An aspartate on a β-strand gives this site its character: two separate arginines of the binder reach for it, and a serine and a tyrosine settle close by. The target is a nucleotidyltransferase domain-containing protein, and the binder is a nanobody, numbered here sequentially along the chain shown.

Target sequence: MKALEEEGKEELIEISKRALEKIGERLGIDYAIIFGSAVRGAVTAESDVDFGVKFKEIGKSTDLLKKIAGIKDAVEEKLKRDVDIVIMNGASLGLCYEIFSEGEVVFISNEERFFEEKIKVVTLYLDFKYYLERHWEEKMEKVLYGE

Starting nanobody: QVQLVESGGGLVQAGDSLRLSCAASGRTYSIYGMAWFRQAPGKEREFVAAIILFADDTYYADSVRGRFTISKDNAKNTVNLRMNSLKSEDTAIYYCAATRDVRVPLSTDPGGYDYWGQGTQVTVSS

Predicted complex (target, then binder):
Amino acid sequence: MKALEEEGKEELIEISKRALEKIGERLGIDYAIIFGSAVRGAVTAESDVDFGVKFKEIGKSTDLLKKIAGIKDAVEEKLKRDVDIVIMNGASLGLCYEIFSEGEVVFISNEERFFEEKIKVVTLYLDFKYYLERHWEEKMEKVLYGE
Amino acid sequence: QVQLVESGGGLVQAGDSLRLSCAASGRTYSIYGMAWFRQAPGKEREFVAAIILFADDTYYADSVRGRFTISKDNAKNTVNLRMNSLKSEDTAIYYCAATRDVRVPLSTDPGGYDYWGQGTQVTVSS
Repeated sequence: MKALEEEGKEELIEISKRALEKIGERLGIDYAIIFGSAVRGAVTAESDVDFGVKFKEIGKSTDLLKKIAGIKDAVEEKLKRDVDIVIMNGASLGLCYEIFSEGEVVFISNEERFFEEKIKVVTLYLDFKYYLERHWEEKMEKVLYGE
Repeated sequence: QVQLVESGGGLVQAGDSLRLSCAASGRTYSIYGMAWFRQAPGKEREFVAAIILFADDTYYADSVRGRFTISKDNAKNTVNLRMNSLKSEDTAIYYCAATRDVRVPLSTDPGGYDYWGQGTQVTVSS
């Protein structure tokens, strides 16, 4: 019988926090954020569970892959689900914004560093989006009303 | 979901060079390794080369080592195969593949890969 296939969002978050509690420091995790369809409130046995993970340092590829495998082992064992790990070190601005906006924090090693980075990403993304929207509006006004 | 599209195949003469490209789209952050396989008529798919996407680690089949180079272009989200000193036995359909398996990102087994392209034909005439 597949226990926990239809877990609630809150339960997935709490289980994820417990899974990462003992390994986060050992694996050099700066912060981890659960996201994906399971966090958007549509939890089913088929829902995707994703984790955005920021590492304190990116080392050799073999060490990074071992860290990712360790995180998957810990969370998949407790969640009884396959998960994807997104490396946030070097991810696009848009992907990081999506993760910060839609996700829930499940591990933090340093709250000040986390909030500084979150504010930076959110501010940069929104400033860029606002600039493009005003530029588009100004361009359309010239096209429609002619000067 | 990840879609893979190969390009760059064609007809060339023995001794020539050719460059294949594989463009990845979709949830590309969920894959850790990509590879090229090839299949000649009547034969099974055979491993050619693989690369770890977040590093420069590569692995080659013995039959192509020293002649082929796998590389990635992160700006274009592509993986390339530069094929030098082509031989008639390199004639095959070349497939791009990608894996979600972080533990074996450089597998030589086709069963280790989750996503596949349509393939591109390479024909080497003597």

That aspartate is the target's Asp84. In the starting model, the binder's Arg27 (CDR1) forms salt bridges with Asp84 and Asp50, while Arg100 (CDR3) does so with Asp84 and Asp82. Beside this acidic cluster lies a greasy helix face, Leu65, Ile68 and Ala69, covered by the binder's Val102 (CDR3). Phe54 (CDR2) rests on Ile87, and Tyr29 (CDR1) on Val86 and Leu95. Structures and outcomes alike are computed; no experiment has yet tested any of these effects.

Each variant below is compared with the template, meaning the best design so far. The starting nanobody is the first template.

### Variant 1: R100K

Arg100 in CDR3 bridges the target's Asp82 and Asp84. What happens if lysine takes its place?

Predicted affinity hardly moves, and the template stays as it was. Lys100 keeps the salt bridge with Asp84 but loses the one with Asp82. Probably the retained positive charge matters more here than the exact side chain carrying it.

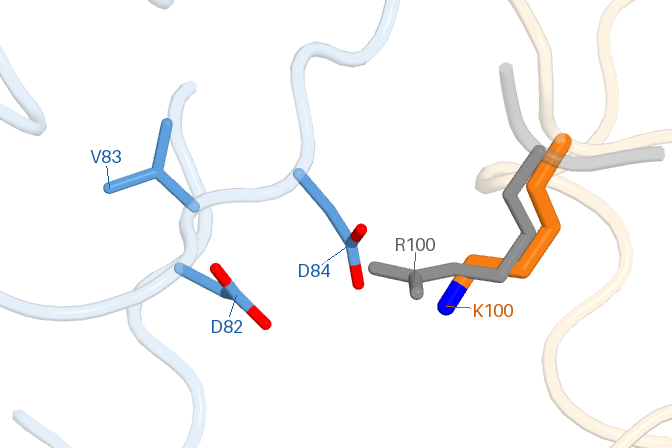
Close-up of R100K, with the old side chain gray, the new one orange and the target's Asp82, Val83 and Asp84 blue. These views use one predicted model apiece and draw its polar contacts as dashes; the text follows the consensus of the predictions, so the two can differ.

### Variant 2: Y32L + F54Y + D57E

Three positions change at once: Tyr32 in CDR1, and Phe54 and Asp57 in CDR2. Can the interface absorb all three?

The variant comes out far behind in the prediction, and the template is kept. Before the change, Tyr32 packs on the target's Ile68 and its side chain hydrogen-bonds to the backbone of Ile85; Phe54 lies on Ile87; Asp57 hydrogen-bonds to Ser61. Afterwards the model is too uncertain to read any contacts. Leucine has no polar group to replace tyrosine's hydrogen bond, which may contribute, but the three mutations cannot be separated.

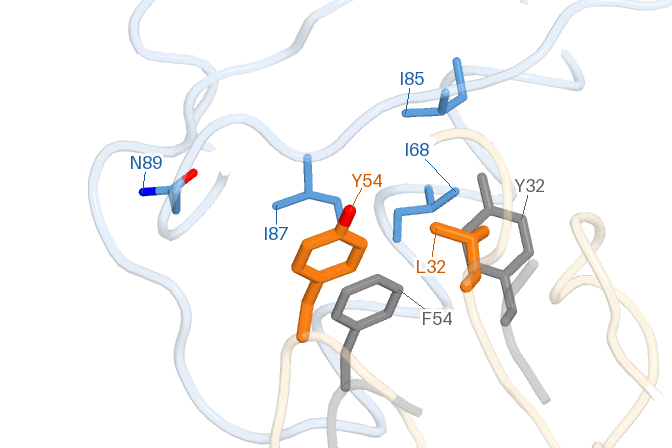
Close-up of Y32L and F54Y beside the target's Ile68, Ile85, Ile87 and Asn89.

### Variant 3: Y29F + F54V + V102Y

This variant trims Tyr29 to phenylalanine, shrinks Phe54 to valine and enlarges Val102 to tyrosine. Do the greasy contacts survive the reshaping?

Binding is predicted to be badly impaired, so the template does not change. It has Tyr29 on the target's Val86 and Leu95, Phe54 on Ile87, and Val102 on Leu65, Ile68 and Ala69. None of these can be traced with confidence in the variant. One possible reason is that tyrosine is too bulky for the spot Val102 fills, though no single mutation can be blamed.

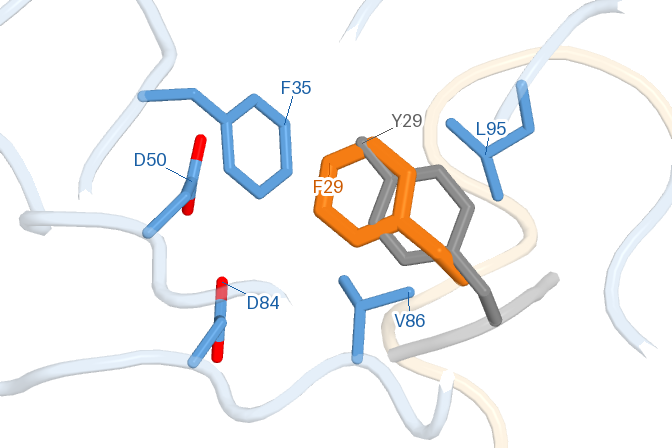
Close-up of Y29F beside the target's Phe35, Asp50, Asp84, Val86 and Leu95.

### Variant 4: R100D

Arg100 is changed again, this time to a residue of opposite charge. How does aspartate fare at this position?

It is predicted to impair binding, and the template holds. The arginine's salt bridges with the target's Asp82 and Asp84 have no reliable replacement in the model. The likely reason is simple: a negative side chain next to two aspartates should be repelled rather than held.

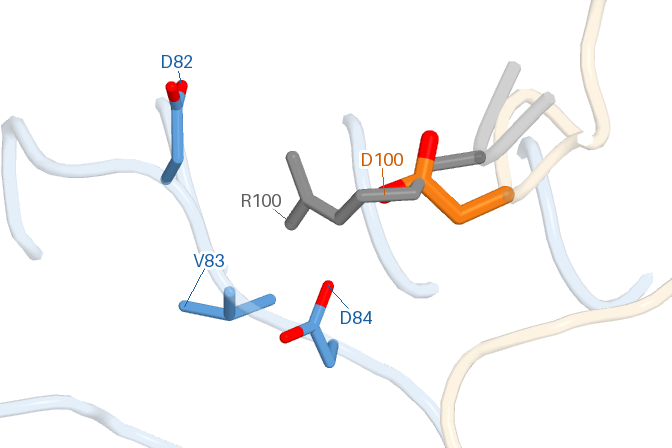
Close-up of R100D beside the target's Asp82, Val83 and Asp84.

### Variant 5: R27V + Y29W + S30N

Three CDR1 neighbors change together: Arg27 loses its charge, Tyr29 becomes the larger tryptophan, and Ser30 becomes asparagine. What does the loop do with them?

Predicted affinity falls steeply, leaving the template in place. There, Arg27 bridges the target's Asp50 and Asp84, Tyr29 packs against Val86 and Leu95, and Ser30 touches Asp84. The variant's model gives no trustworthy view of the new side chains. Tryptophan may simply be too large for its place, but the grouping leaves the cause open.

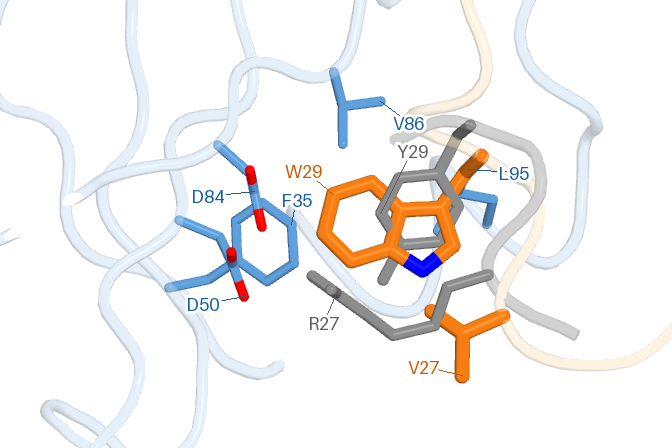
Close-up of R27V and Y29W beside the target's Phe35, Asp50, Asp84, Val86 and Leu95.

### Variant 6: I52L

Ile52 sits in CDR2, at the margin of the interface. Does it matter if leucine, a side chain of the same size but different shape, replaces it?

The variant comes out ahead in the prediction and becomes the new template, carrying Leu52. The contacts say little about why: isoleucine makes only a marginal contact with the target's Leu65, and leucine an equally marginal one with Ser61.

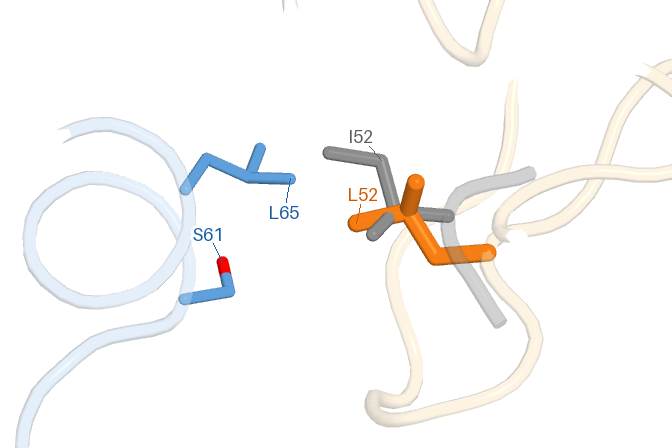
Close-up of I52L beside the target's Ser61 and Leu65.

### Variant 7: P105Y

Pro105, in CDR3, packs on the target's Leu65. Would a large aromatic side chain do better there?

Tyrosine is predicted to impair binding, so the template with Leu52 stays. Tyr105 still packs on Leu65, so the listed contact does not account for the drop. Perhaps the rigid proline helps the loop keep its shape, a benefit that a contact list would not show.

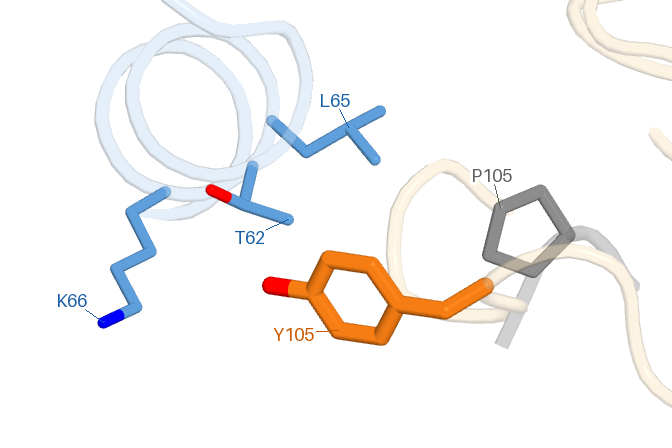
Close-up of P105Y beside the target's Thr62, Leu65 and Lys66.

### Variant 8: L52I + V102P + T108P

Here Leu52 returns to the original isoleucine, while two CDR3 residues, Val102 and Thr108, both become proline. What does the combination do?

Predicted affinity rises, and the new template carries Ile52, Pro102 and Pro108. Pro102 covers the same target residues as the valine did: Leu65, Ile68, Ala69 and Lys72. Ile52 touches Ser61 and Leu65 only lightly, and position 108 has no lasting contact with the target before or after. Elsewhere, Tyr29 now packs on Asp50 and Tyr32 on Leu65. Two prolines may stiffen CDR3, but the gain belongs to the set, not to any one member.

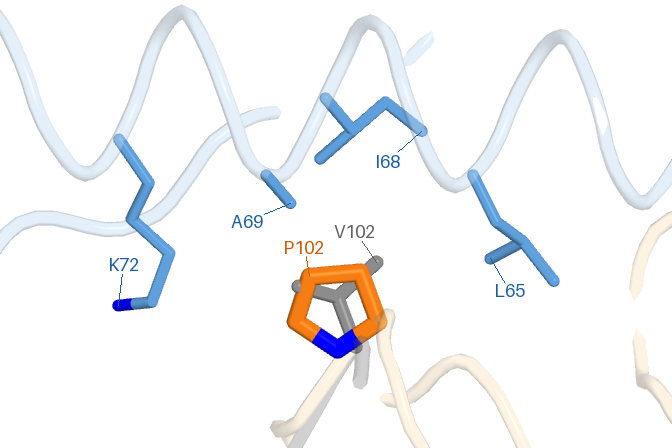
Close-up of V102P beside the target's Leu65, Ile68, Ala69 and Lys72.

### Variant 9: P102A

Pro102 now covers the greasy helix face. Is alanine, smaller but still nonpolar, enough?

This single mutation puts the variant far behind in the prediction, and the template keeps its proline. Ala102 reaches only the target's Ile68, giving up Leu65, Ala69 and Lys72. Tyr29's packing on Asp50 and Tyr32's on Leu65 disappear too. Alanine is probably too small to fill the space.

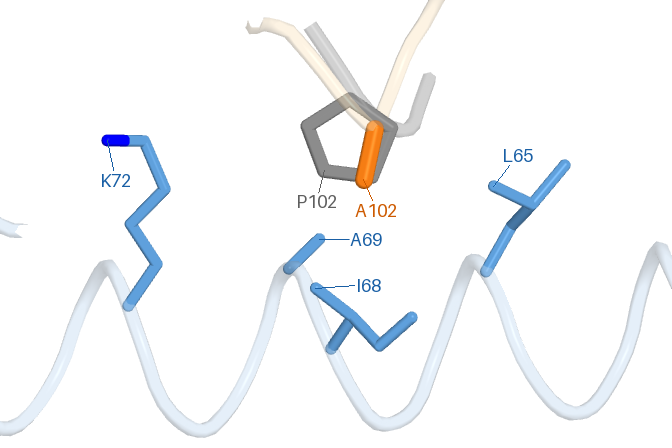
Close-up of P102A beside the target's Leu65, Ile68, Ala69 and Lys72.

### Variant 10: R27L

In the current template, Arg27 forms salt bridges with three target aspartates: Asp48, Asp50 and Asp84. What is the cost of replacing it with uncharged leucine?

The prediction shows almost no change, and the template is retained. Yet Leu27 has no steady contact with the target, Ser30 no longer packs on Asp84, and Arg100 loses its bridge to Asp82 along with its unfavorable closeness to Lys72, another positive charge. The contacts do not explain why so much can go at so little predicted cost.

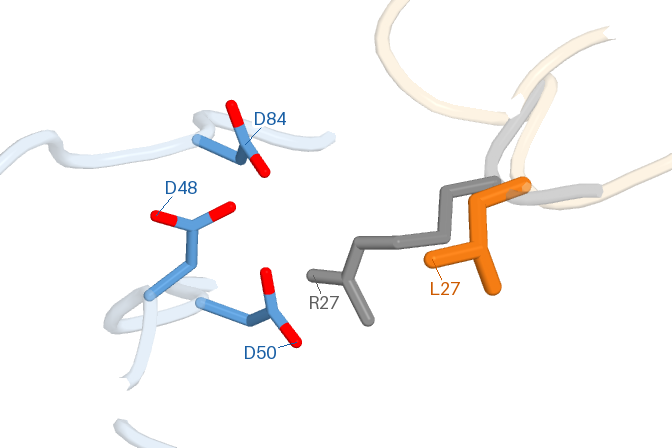
Close-up of R27L beside the target's Asp48, Asp50 and Asp84.

### Variant 11: R100Y + P102E

Two nearby CDR3 positions change character: Arg100 becomes an uncharged aromatic, and Pro102 becomes acidic. Can the loop still serve both the aspartates and the greasy helix?

Binding is predicted to suffer heavily, and the template stands. It pairs Arg100 with the target's Asp82 and Asp84, and lays Pro102 over Leu65, Ile68, Ala69 and Lys72; the variant yields no dependable contacts at either position. Tyrosine cannot supply the lost positive charge, a plausible part of the problem, but the effects of the two mutations remain entangled.

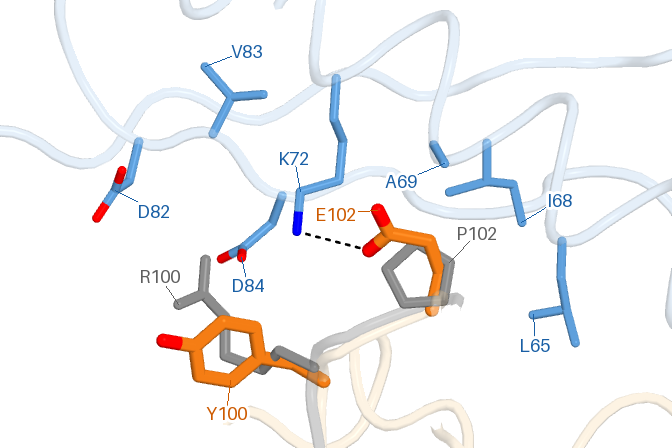
Close-up of R100Y and P102E beside the target's Leu65, Ile68, Ala69, Lys72, Asp82, Val83 and Asp84.

### Variant 12: Y29F + S30V

Two adjacent CDR1 residues lose their hydroxyl groups. Tyr29 has been hydrogen-bonded to the target's Asp50; is that bond worth keeping?

The variant is predicted to improve binding, and Phe29 and Val30 join the template. Phe29 gives up the hydrogen bond and the packing on Phe35 and Asp50, but stays on Val86 and Leu95. Val30 packs on Asp84, as serine did. Less polar side chains may suit the greasy part of this surface, though the pair was tested only together.

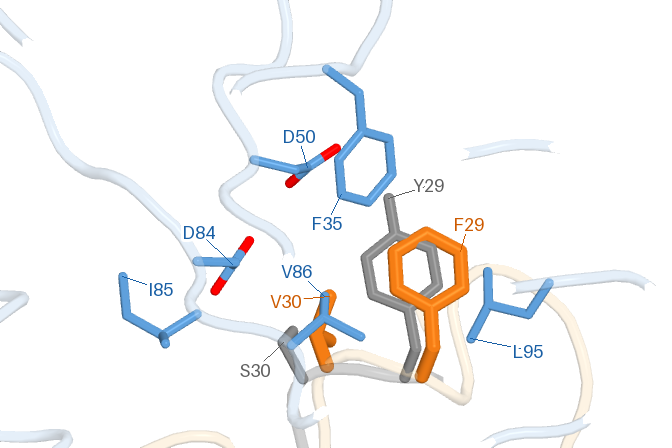
Close-up of Y29F and S30V beside the target's Phe35, Asp50, Asp84, Ile85, Val86 and Leu95.

### Variant 13: R27H + I52H

Histidine goes in twice, replacing Arg27 in CDR1 and Ile52 in CDR2. How well does it stand in for each?

The variant lands far behind in the prediction, and the template remains. Arg27 had its three aspartates, and Ile52 its light touch on the target's Ser61 and Leu65; neither histidine can be placed reliably. Since leucine at 27 cost almost nothing, losing the arginine alone seems an insufficient reason. A polar ring at 52 may be the poorer fit, but this is untested separately.

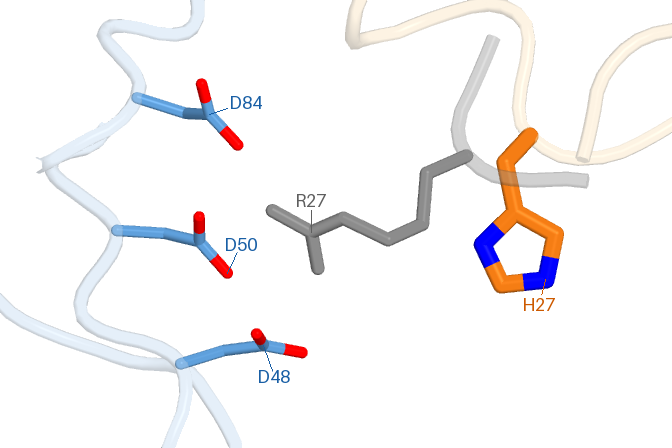
Close-up of R27H beside the target's Asp48, Asp50 and Asp84.

### Variant 14: F29D + F54M + R100I

One mutation falls in each CDR: Phe29 becomes aspartate, Phe54 methionine and Arg100 isoleucine. What becomes of the three contact areas?

Predicted affinity drops sharply, and the template is unchanged. In it, Phe29 packs on the target's Val86 and Leu95, Phe54 on Ser61, Leu64, Leu65 and Ile87, and Arg100 bridges Asp82 and Asp84. The variant offers no firm contacts in return. A negative charge at 29 probably sits badly against greasy residues, but the shares of the three cannot be told apart.

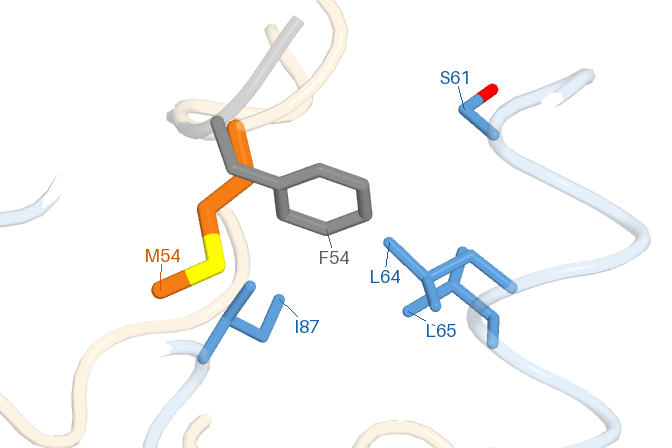
Close-up of F54M, with the variant laid onto the earlier design's pose, beside the target's Ser61, Leu64, Leu65 and Ile87.

### Variant 15: Y32G + R100Y

Tyr32 loses its whole side chain to glycine, while Arg100 becomes tyrosine. Can the rest of the interface compensate?

The prediction puts this variant far behind the template, which is not replaced. Tyr32 had packed on the target's Leu65, Ile68 and Ile87 and hydrogen-bonded to the backbone of Ile85, while Arg100 held Asp82 and Asp84. No contacts can be read with confidence afterwards. Glycine has no side chain to do Tyr32's work, a likely contributor, but the Arg100 change came with it.

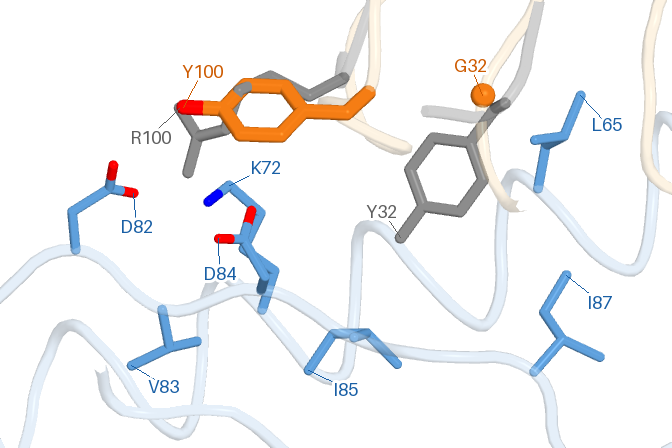
Close-up of Y32G and R100Y, with the variant laid onto the earlier design's pose, beside the target's Leu65, Lys72, Asp82, Val83, Asp84, Ile85 and Ile87.

### What this target wants from a binder

The best design overall is the template set by variant 12. It differs from the starting nanobody by Y29F, S30V, V102P and T108P, and its predicted binding is far better.

Final nanobody: QVQLVESGGGLVQAGDSLRLSCAASGRTFVIYGMAWFRQAPGKEREFVAAIILFADDTYYADSVRGRFTISKDNAKNTVNLRMNSLKSEDTAIYYCAATRDPRVPLSPDPGGYDYWGQGTQVTVSS

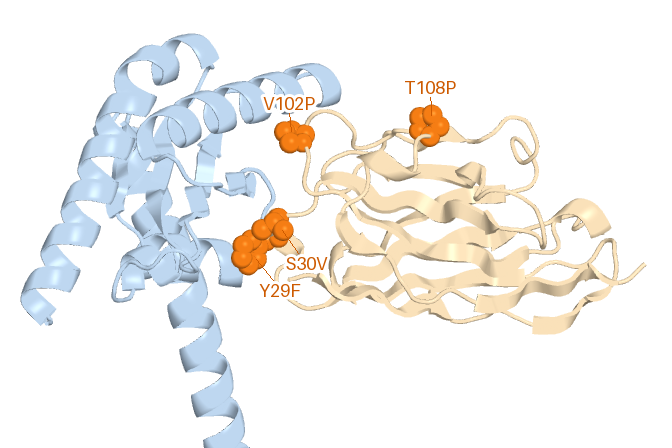
The whole final complex, with the target pale blue, the binder pale orange and the side chains that differ from the start shown as orange spheres.

The predictions favor a binder that matches a positive charge to the target's acidic cluster and nonpolar side chains to its greasy surfaces. Position 100 wants that positive charge: lysine nearly equals arginine, aspartate is worse, and tyrosine and isoleucine appear only in losing combinations. Arg27 also bridges the aspartates, yet leucine does about as well there, so its charge looks less essential.

Position 102 needs a compact nonpolar residue that still covers Leu65, Ile68 and Ala69. Valine and proline serve, alanine falls far short, and tyrosine and glutamate fail only in company. Position 29 seems to suit phenylalanine against Val86 and Leu95, with valine beside it at 30, though that gain is shared. Position 105 favors proline over tyrosine, and position 52 accepts isoleucine or leucine.

Tyr32, Phe54 and Asp57 are best kept: every variant that changed them lost badly, but always alongside other mutations, so their individual worth is unproven. Arg103, which bridges Asp73, was never varied. Above all, the predictions advise against negative charge facing the aspartates and against leaving the helix face underfilled.